# A nanobody against a rubrerythrin domain

A proline in a surface loop marks this site on the target, a rubrerythrin diiron-binding domain-containing protein from Bacillales. Two tyrosines and a phenylalanine lie on neighbouring helices. All structures and outcomes here are computed, not measured.

Target sequence: MPLPYSALQESMRIIHDTAAGESNAEAFYRRLLELAPSEEERTIISSIRDDERRHLQILREIYLAFTGKEVQVSVPISVYNEATSYEGALKQALYTKWRMIEQAGSILAAMPTGYYQNLLAKIAVDNVAIVSKWNYLLISLLHS

Starting nanobody: EVQLVESGGGLVQAGGSLRLSCVASGITLSDNAMAWYRQPPGNERDWVATIYGDVIFYADSVKGRFTVSRDNAKNTLYLQMNSLEPEDTATYYCWDINNQIWGQGTLVTVSS

Predicted starting complex, target first:
Amino acid sequence: MPLPYSALQESMRIIHDTAAGESNAEAFYRRLLELAPSEEERTIISSIRDDERRHLQILREIYLAFTGKEVQVSVPISVYNEATSYEGALKQALYTKWRMIEQAGSILAAMPTGYYQNLLAKIAVDNVAIVSKWNYLLISLLHS
Amino acid sequence: EVQLVESGGGLVQAGGSLRLSCVASGITLSDNAMAWYRQPPGNERDWVATIYGDVIFYADSVKGRFTVSRDNAKNTLYLQMNSLEPEDTATYYCWDINNQIWGQGTLVTVSS
Repeated sequence: MPLPYSALQESMRIIHDTAAGESNAEAFYRRLLELAPSEEERTIISSIRDDERRHLQILREIYLAFTGKEVQVSVPISVYNEATSYEGALKQALYTKWRMIEQAGSILAAMPTGYYQNLLAKIAVDNVAIVSKWNYLLISLLHS
Repeated sequence: EVQLVESGGGLVQAGGSLRLSCVASGITLSDNAMAWYRQPPGNERDWVATIYGDVIFYADSVKGRFTVSRDNAKNTLYLQMNSLEPEDTATYYCWDINNQIWGQGTLVTVSS
């Protein structure tokens, strides 16, 4: 018999775990920038990393507002696996964003209307644009 | 115009009880996520509790002593505070999370 569980509680868990992965995400982007073959690609990757930093900060704000607790980042929660190749890292980044977009609908439906739901909707839209940037980078490998 | 007006604060001896009220206008309280915060003298605001639908979160420092409830007919949020301690002395605020609106606060003083 499953325990009682609210959609808001599940959304807070997902938000917490995503934001708690900040050090893992930073390490992933640092490695990806080392592997990138051109300044154009490094510029695009840096823009994505900067967007993710803002998104993770917003997720921490939401968690604090609803639960009064700070997200704990002392033990990394892995959002990304260790990258061994540039192409592999790009694919991992793309699949990670697909999974995040797939979760966004349930999280948005669980949130009360207003300020924080609007912030989450903006993050969801940004993630769709980010997927387009990852695809561009993968297409660029076809021309190298 | 959304307004939140807290009341029910006052002076109480340690071990006593108070019930705070937050009367809302311009919103239907049961549709929104609402919170109680408190600001001890000379300190930052501390989270006390959040309510949305049937979900309530409490700060560890108040669990078992404080209870949040609401009366939808009166559009009023309540904070029942039992077993009060001097550390509970603060100005208590209700907060409409949806609209980012704070009330003006009500002072609770707990004497030893």

Numbering is sequential along each chain, without an antibody scheme. Every mutation is made in the binder and compared with the parent, the best design so far.

## CDR1 and CDR3 at the site

Q: Does Ala33 to Tyr make the binder stick better in the model?

A: No, predicted binding is far worse. The small CDR1 alanine packs on target Pro112, whereas the tyrosine design finds no reliable pose. There is probably too little room for a ring.

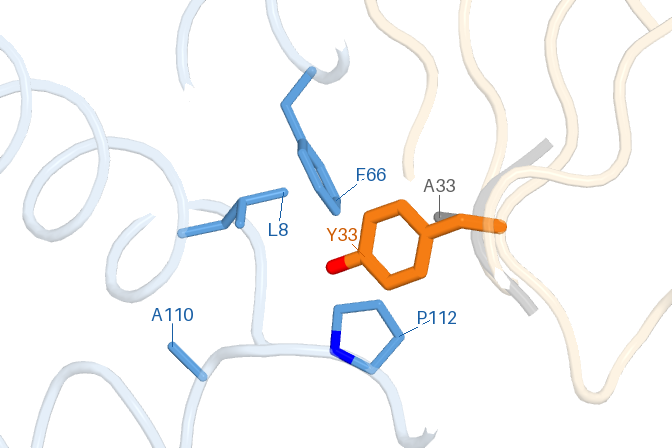
Ala33 to Tyr near target Leu8, Phe66, Ala110 and Pro112, with the old side chain gray, the new one orange and target residues blue. Dashes in these pictures mark polar contacts in a single prediction; only those that persist from model to model count as bonds in the text.

Q: Would Ile97 to Leu be expected to compromise the binder's hold?

A: Unlikely; the predicted hold tightens, and this design becomes the parent. In CDR3, isoleucine rests against target Phe66 and Tyr116. Leucine keeps both and adds Ala65, while binder Tyr52 gains target Met111. Branching farther from the backbone seems to fit this hydrophobic patch better.

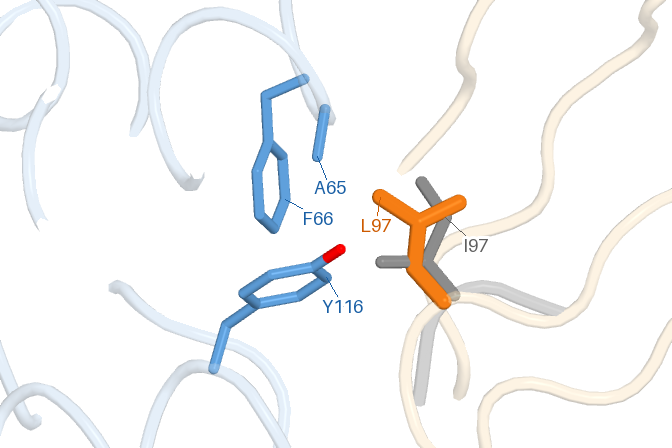
Ile97 to Leu beside target Ala65, Phe66 and Tyr116.

Q: Claim: Asn98 to Thr gives a better predicted binder than the parent. Agree or disagree?

A: Disagree; it is modelled to bind far worse. The CDR3 asparagine touches target Pro112, hydrogen-bonds to the Thr113 backbone and pairs backbone to backbone with Tyr115. Threonine only grazes that stretch, perhaps lacking the reach to anchor it. Binder Lys63 also nears the like-charged target Lys69.

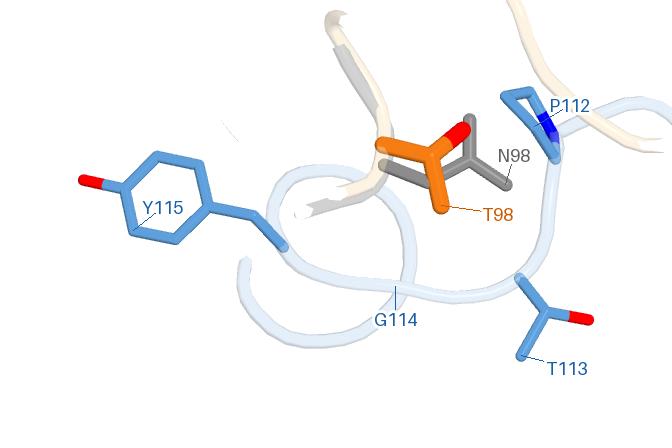
Asn98 to Thr along target Pro112, Thr113, Gly114 and Tyr115.

Q: I need predicted binding at least as good as the parent's. Does Leu97 to Asn clear that bar?

A: No, it falls far short. Leucine's packing on target Ala65, Phe66 and Tyr116 gives way to an uncertain pose. Asparagine is similar in size, so its polarity is the likely problem.

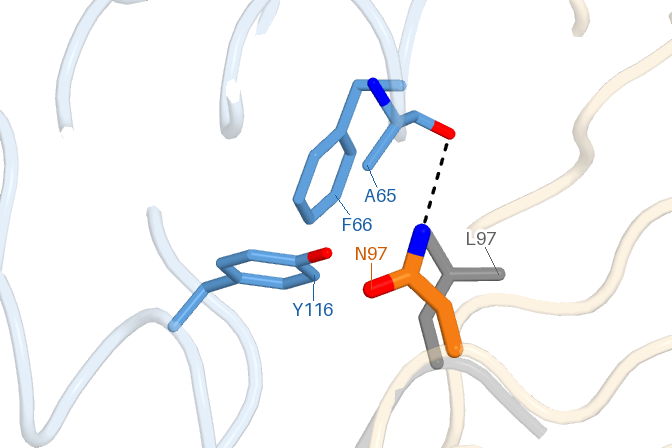
Leu97 to Asn beside target Ala65, Phe66 and Tyr116.

Q: How does Leu97 to Trp compare with the parent?

A: It is predicted to underperform badly, with no dependable placement on the target. Tryptophan is hydrophobic, but its double ring probably overfills the space that leucine occupies.

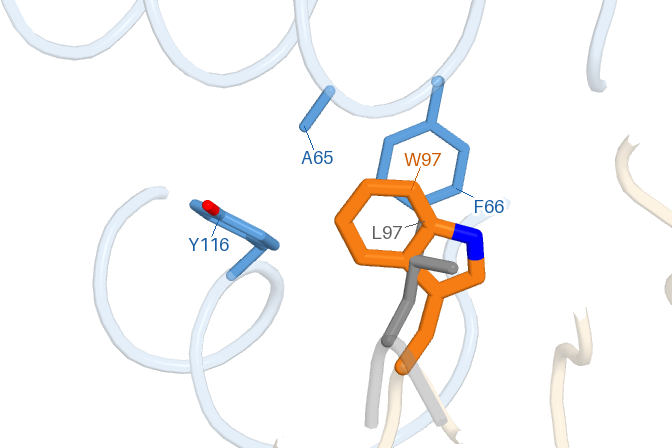
Leu97 to Trp beside target Ala65, Phe66 and Tyr116.

## The CDR2 contact and the CDR3 patch

Q: Does Tyr52 to Pro improve predicted binding?

A: No, it makes it far worse. The CDR2 tyrosine spans target Leu8, Met111 and Pro112, while the proline design has no settled pose. Proline removes that broad surface and may also distort the loop.

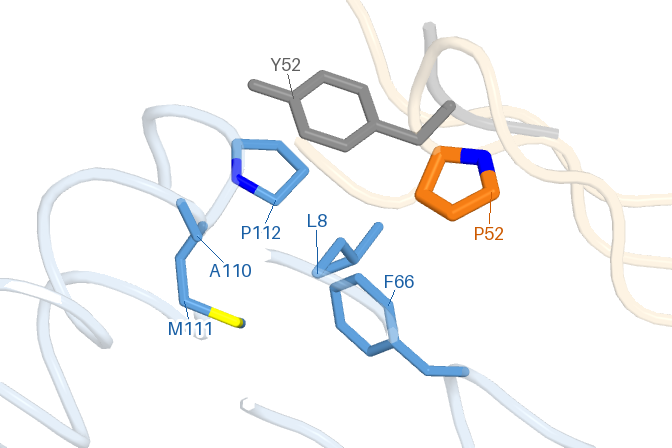
Tyr52 to Pro near target Leu8, Met111 and Pro112.

Q: Would Gln100 to Asn compromise the modelled hold?

A: Yes, severely. The CDR3 glutamine packs on target Tyr115 and Tyr116 and hydrogen-bonds to the latter. Asparagine, one carbon shorter, reaches only Tyr115. Binder Thr50, Tyr52 and Val55 also lose packing on target Phe66, Met111 and Leu8 respectively, suggesting a wider shift.

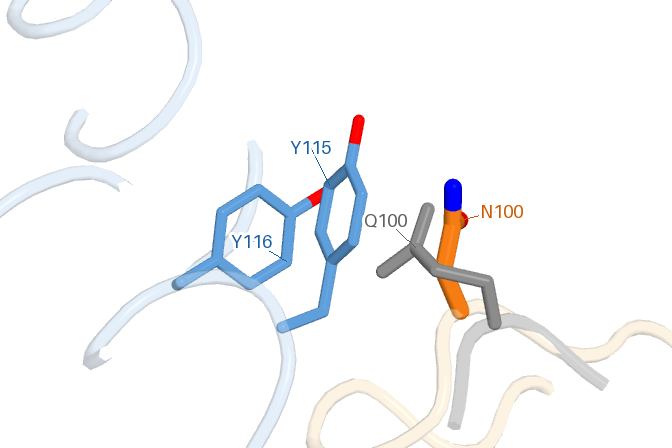
Gln100 to Asn beside target Tyr115 and Tyr116.

Q: Claim: Leu97 to Arg beats the parent in the model. Agree or disagree?

A: Disagree; predicted binding is far worse, and no trustworthy pose emerges. A long, charged side chain presumably suits target Ala65, Phe66 and Tyr116 much less than compact, nonpolar leucine.

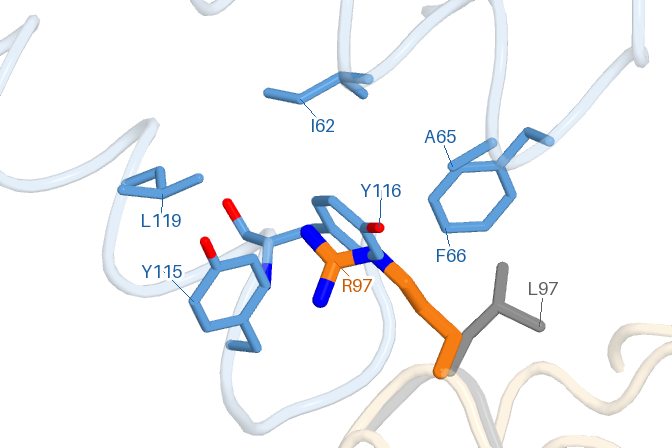
Leu97 to Arg, laid onto the parent's pose, near target Ala65, Phe66, Tyr116 and Leu119.

Q: Does Gln100 to Phe at least equal the parent's predicted binding?

A: No, it falls far below. Phenylalanine still lies against target Tyr115 and Tyr116 but cannot make glutamine's hydrogen bond. Both replacements lose that bond, suggesting that packing alone is insufficient here.

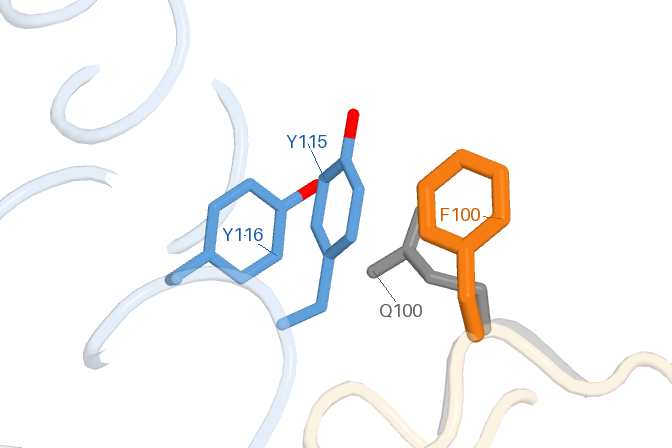
Gln100 to Phe beside target Tyr115 and Tyr116.

Q: How does Tyr52 to Leu affect the binder?

A: It is predicted to underperform the parent. Leucine retains target Leu8 and Pro112 but loses Met111. A smaller hydrophobic group apparently does only part of the ring's job.

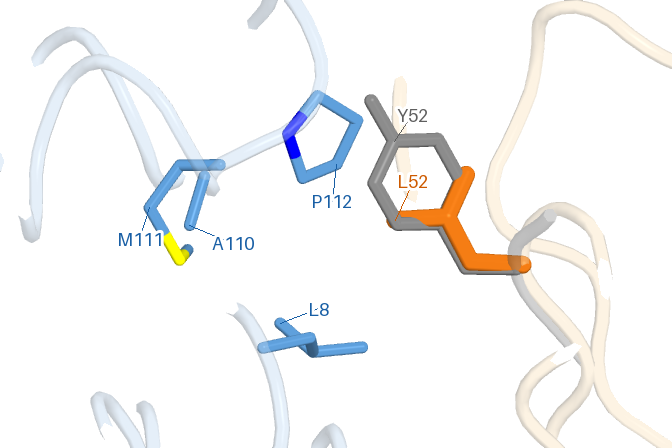
Tyr52 to Leu near target Leu8, Met111 and Pro112.

Q: Does Tyr52 to Lys help the binder stick in the model?

A: No, predicted binding is far worse. Like leucine, lysine keeps target Leu8 and Pro112 and loses Met111, so contacts alone do not explain its larger drop. Placing a charge among nonpolar residues may add to the cost.

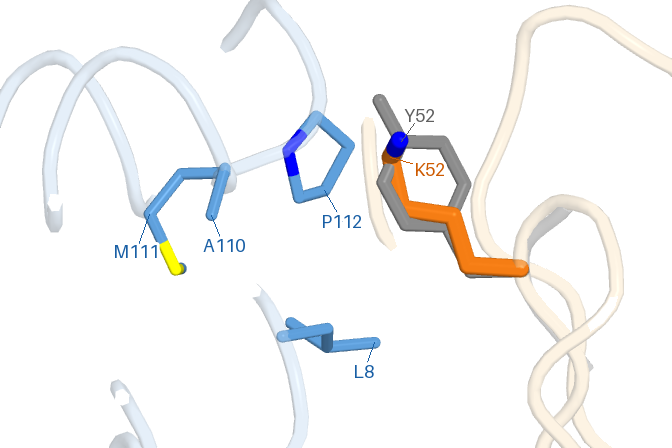
Tyr52 to Lys near target Leu8, Met111 and Pro112.

## The binder's loops and the target's proline loop

Q: Would Asn32 to His be expected to loosen the hold?

A: Unlikely; the predicted hold tightens, and this design becomes the parent, carrying Leu97 forward. Neither side chain at this CDR1 position steadily touches the target, so contacts leave the gain unexplained. An effect on loop shape is possible.

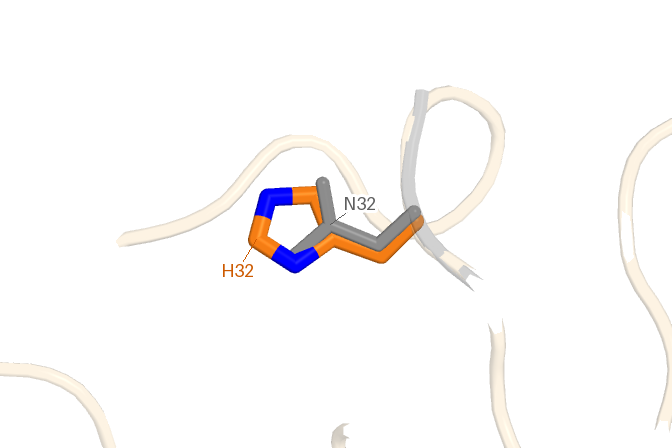
Asn32 to His, with no target residue close enough to be drawn.

Q: Claim: Asn98 to Leu is a better predicted binder than the parent. Agree or disagree?

A: Disagree; it is modelled to bind far worse. Asparagine hydrogen-bonds to the backbone of target Thr113 and pairs main chains with Tyr115, whereas the leucine design has no convincing pose. Its similarly sized side chain cannot hydrogen-bond, a likely cause.

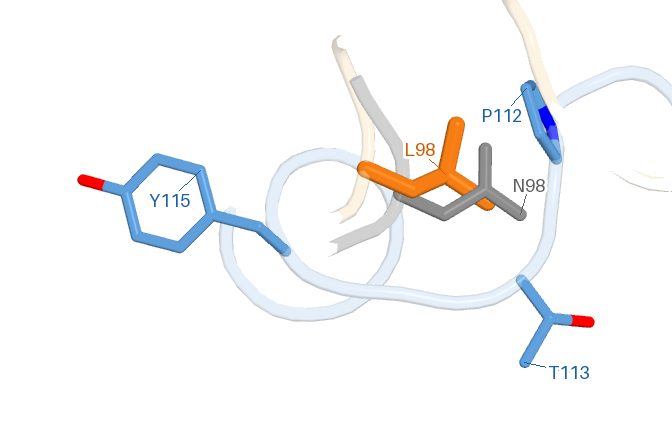
Asn98 to Leu beside target Pro112, Thr113 and Tyr115.

Q: With His32 in place, does Tyr52 to Pro match the parent's predicted binding?

A: No, it falls far short again. The ring that covers target Leu8, Met111 and Pro112 is gone and the pose is uncertain, so His32 does not compensate.

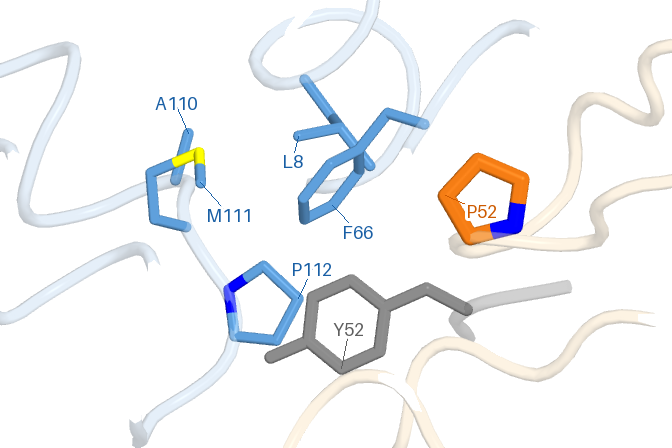
Tyr52 to Pro in the His32 parent, near target Leu8, Met111 and Pro112.

Q: How does Asn98 to Asp compare with the parent?

A: It is predicted to underperform, though less severely than threonine or leucine there. Aspartate keeps the main-chain pairing with target Tyr115 and touches Pro112, but loses the Thr113 bond. It shares asparagine's shape without the amide NH2, so the bond probably needs a donor.

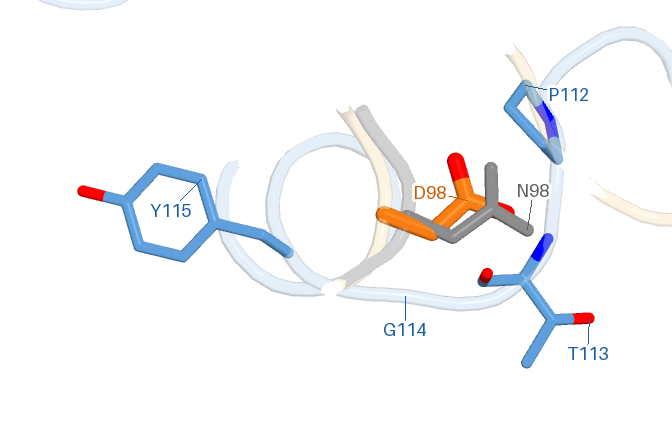
Asn98 to Asp along target Pro112, Thr113, Gly114 and Tyr115.

## What this target wants

The best design carries Ile97 to Leu and Asn32 to His. It is predicted to bind far better than the starting nanobody, with moderate confidence in the modelled interface.

Final sequence: EVQLVESGGGLVQAGGSLRLSCVASGITLSDHAMAWYRQPPGNERDWVATIYGDVIFYADSVKGRFTVSRDNAKNTLYLQMNSLEPEDTATYYCWDLNNQIWGQGTLVTVSS

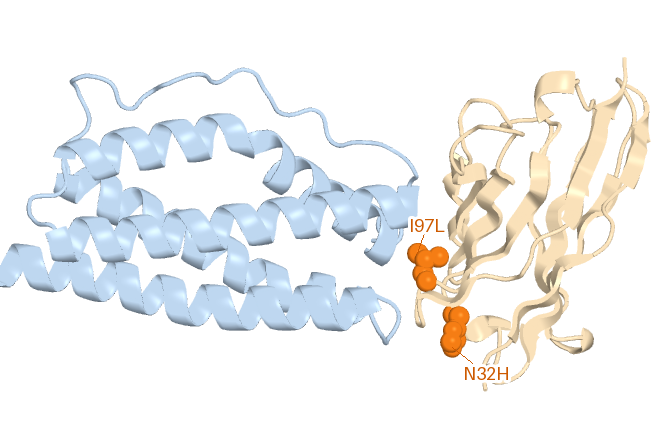
The final complex, with the target pale blue, the binder pale orange and the changed side chains as orange spheres.

In CDR3, the predictions favor leucine at 97 against target Ala65, Phe66 and Tyr116, asparagine at 98 bonding to the Thr113 backbone, and glutamine at 100 bonding to Tyr116. They also favor tyrosine at binder position 52 across target Leu8, Met111 and Pro112, small alanine at 33, and histidine at 32 for unclear reasons. Binder Trp47, Thr50, Val55, Phe57 and Trp95 complete the contact surface but are untested.

The predictions argue against bulk at 33 or 97, polarity or charge at 97, replacing the ring at 52 with proline, leucine or lysine, and giving up the side-chain hydrogen bonds at 98 and 100.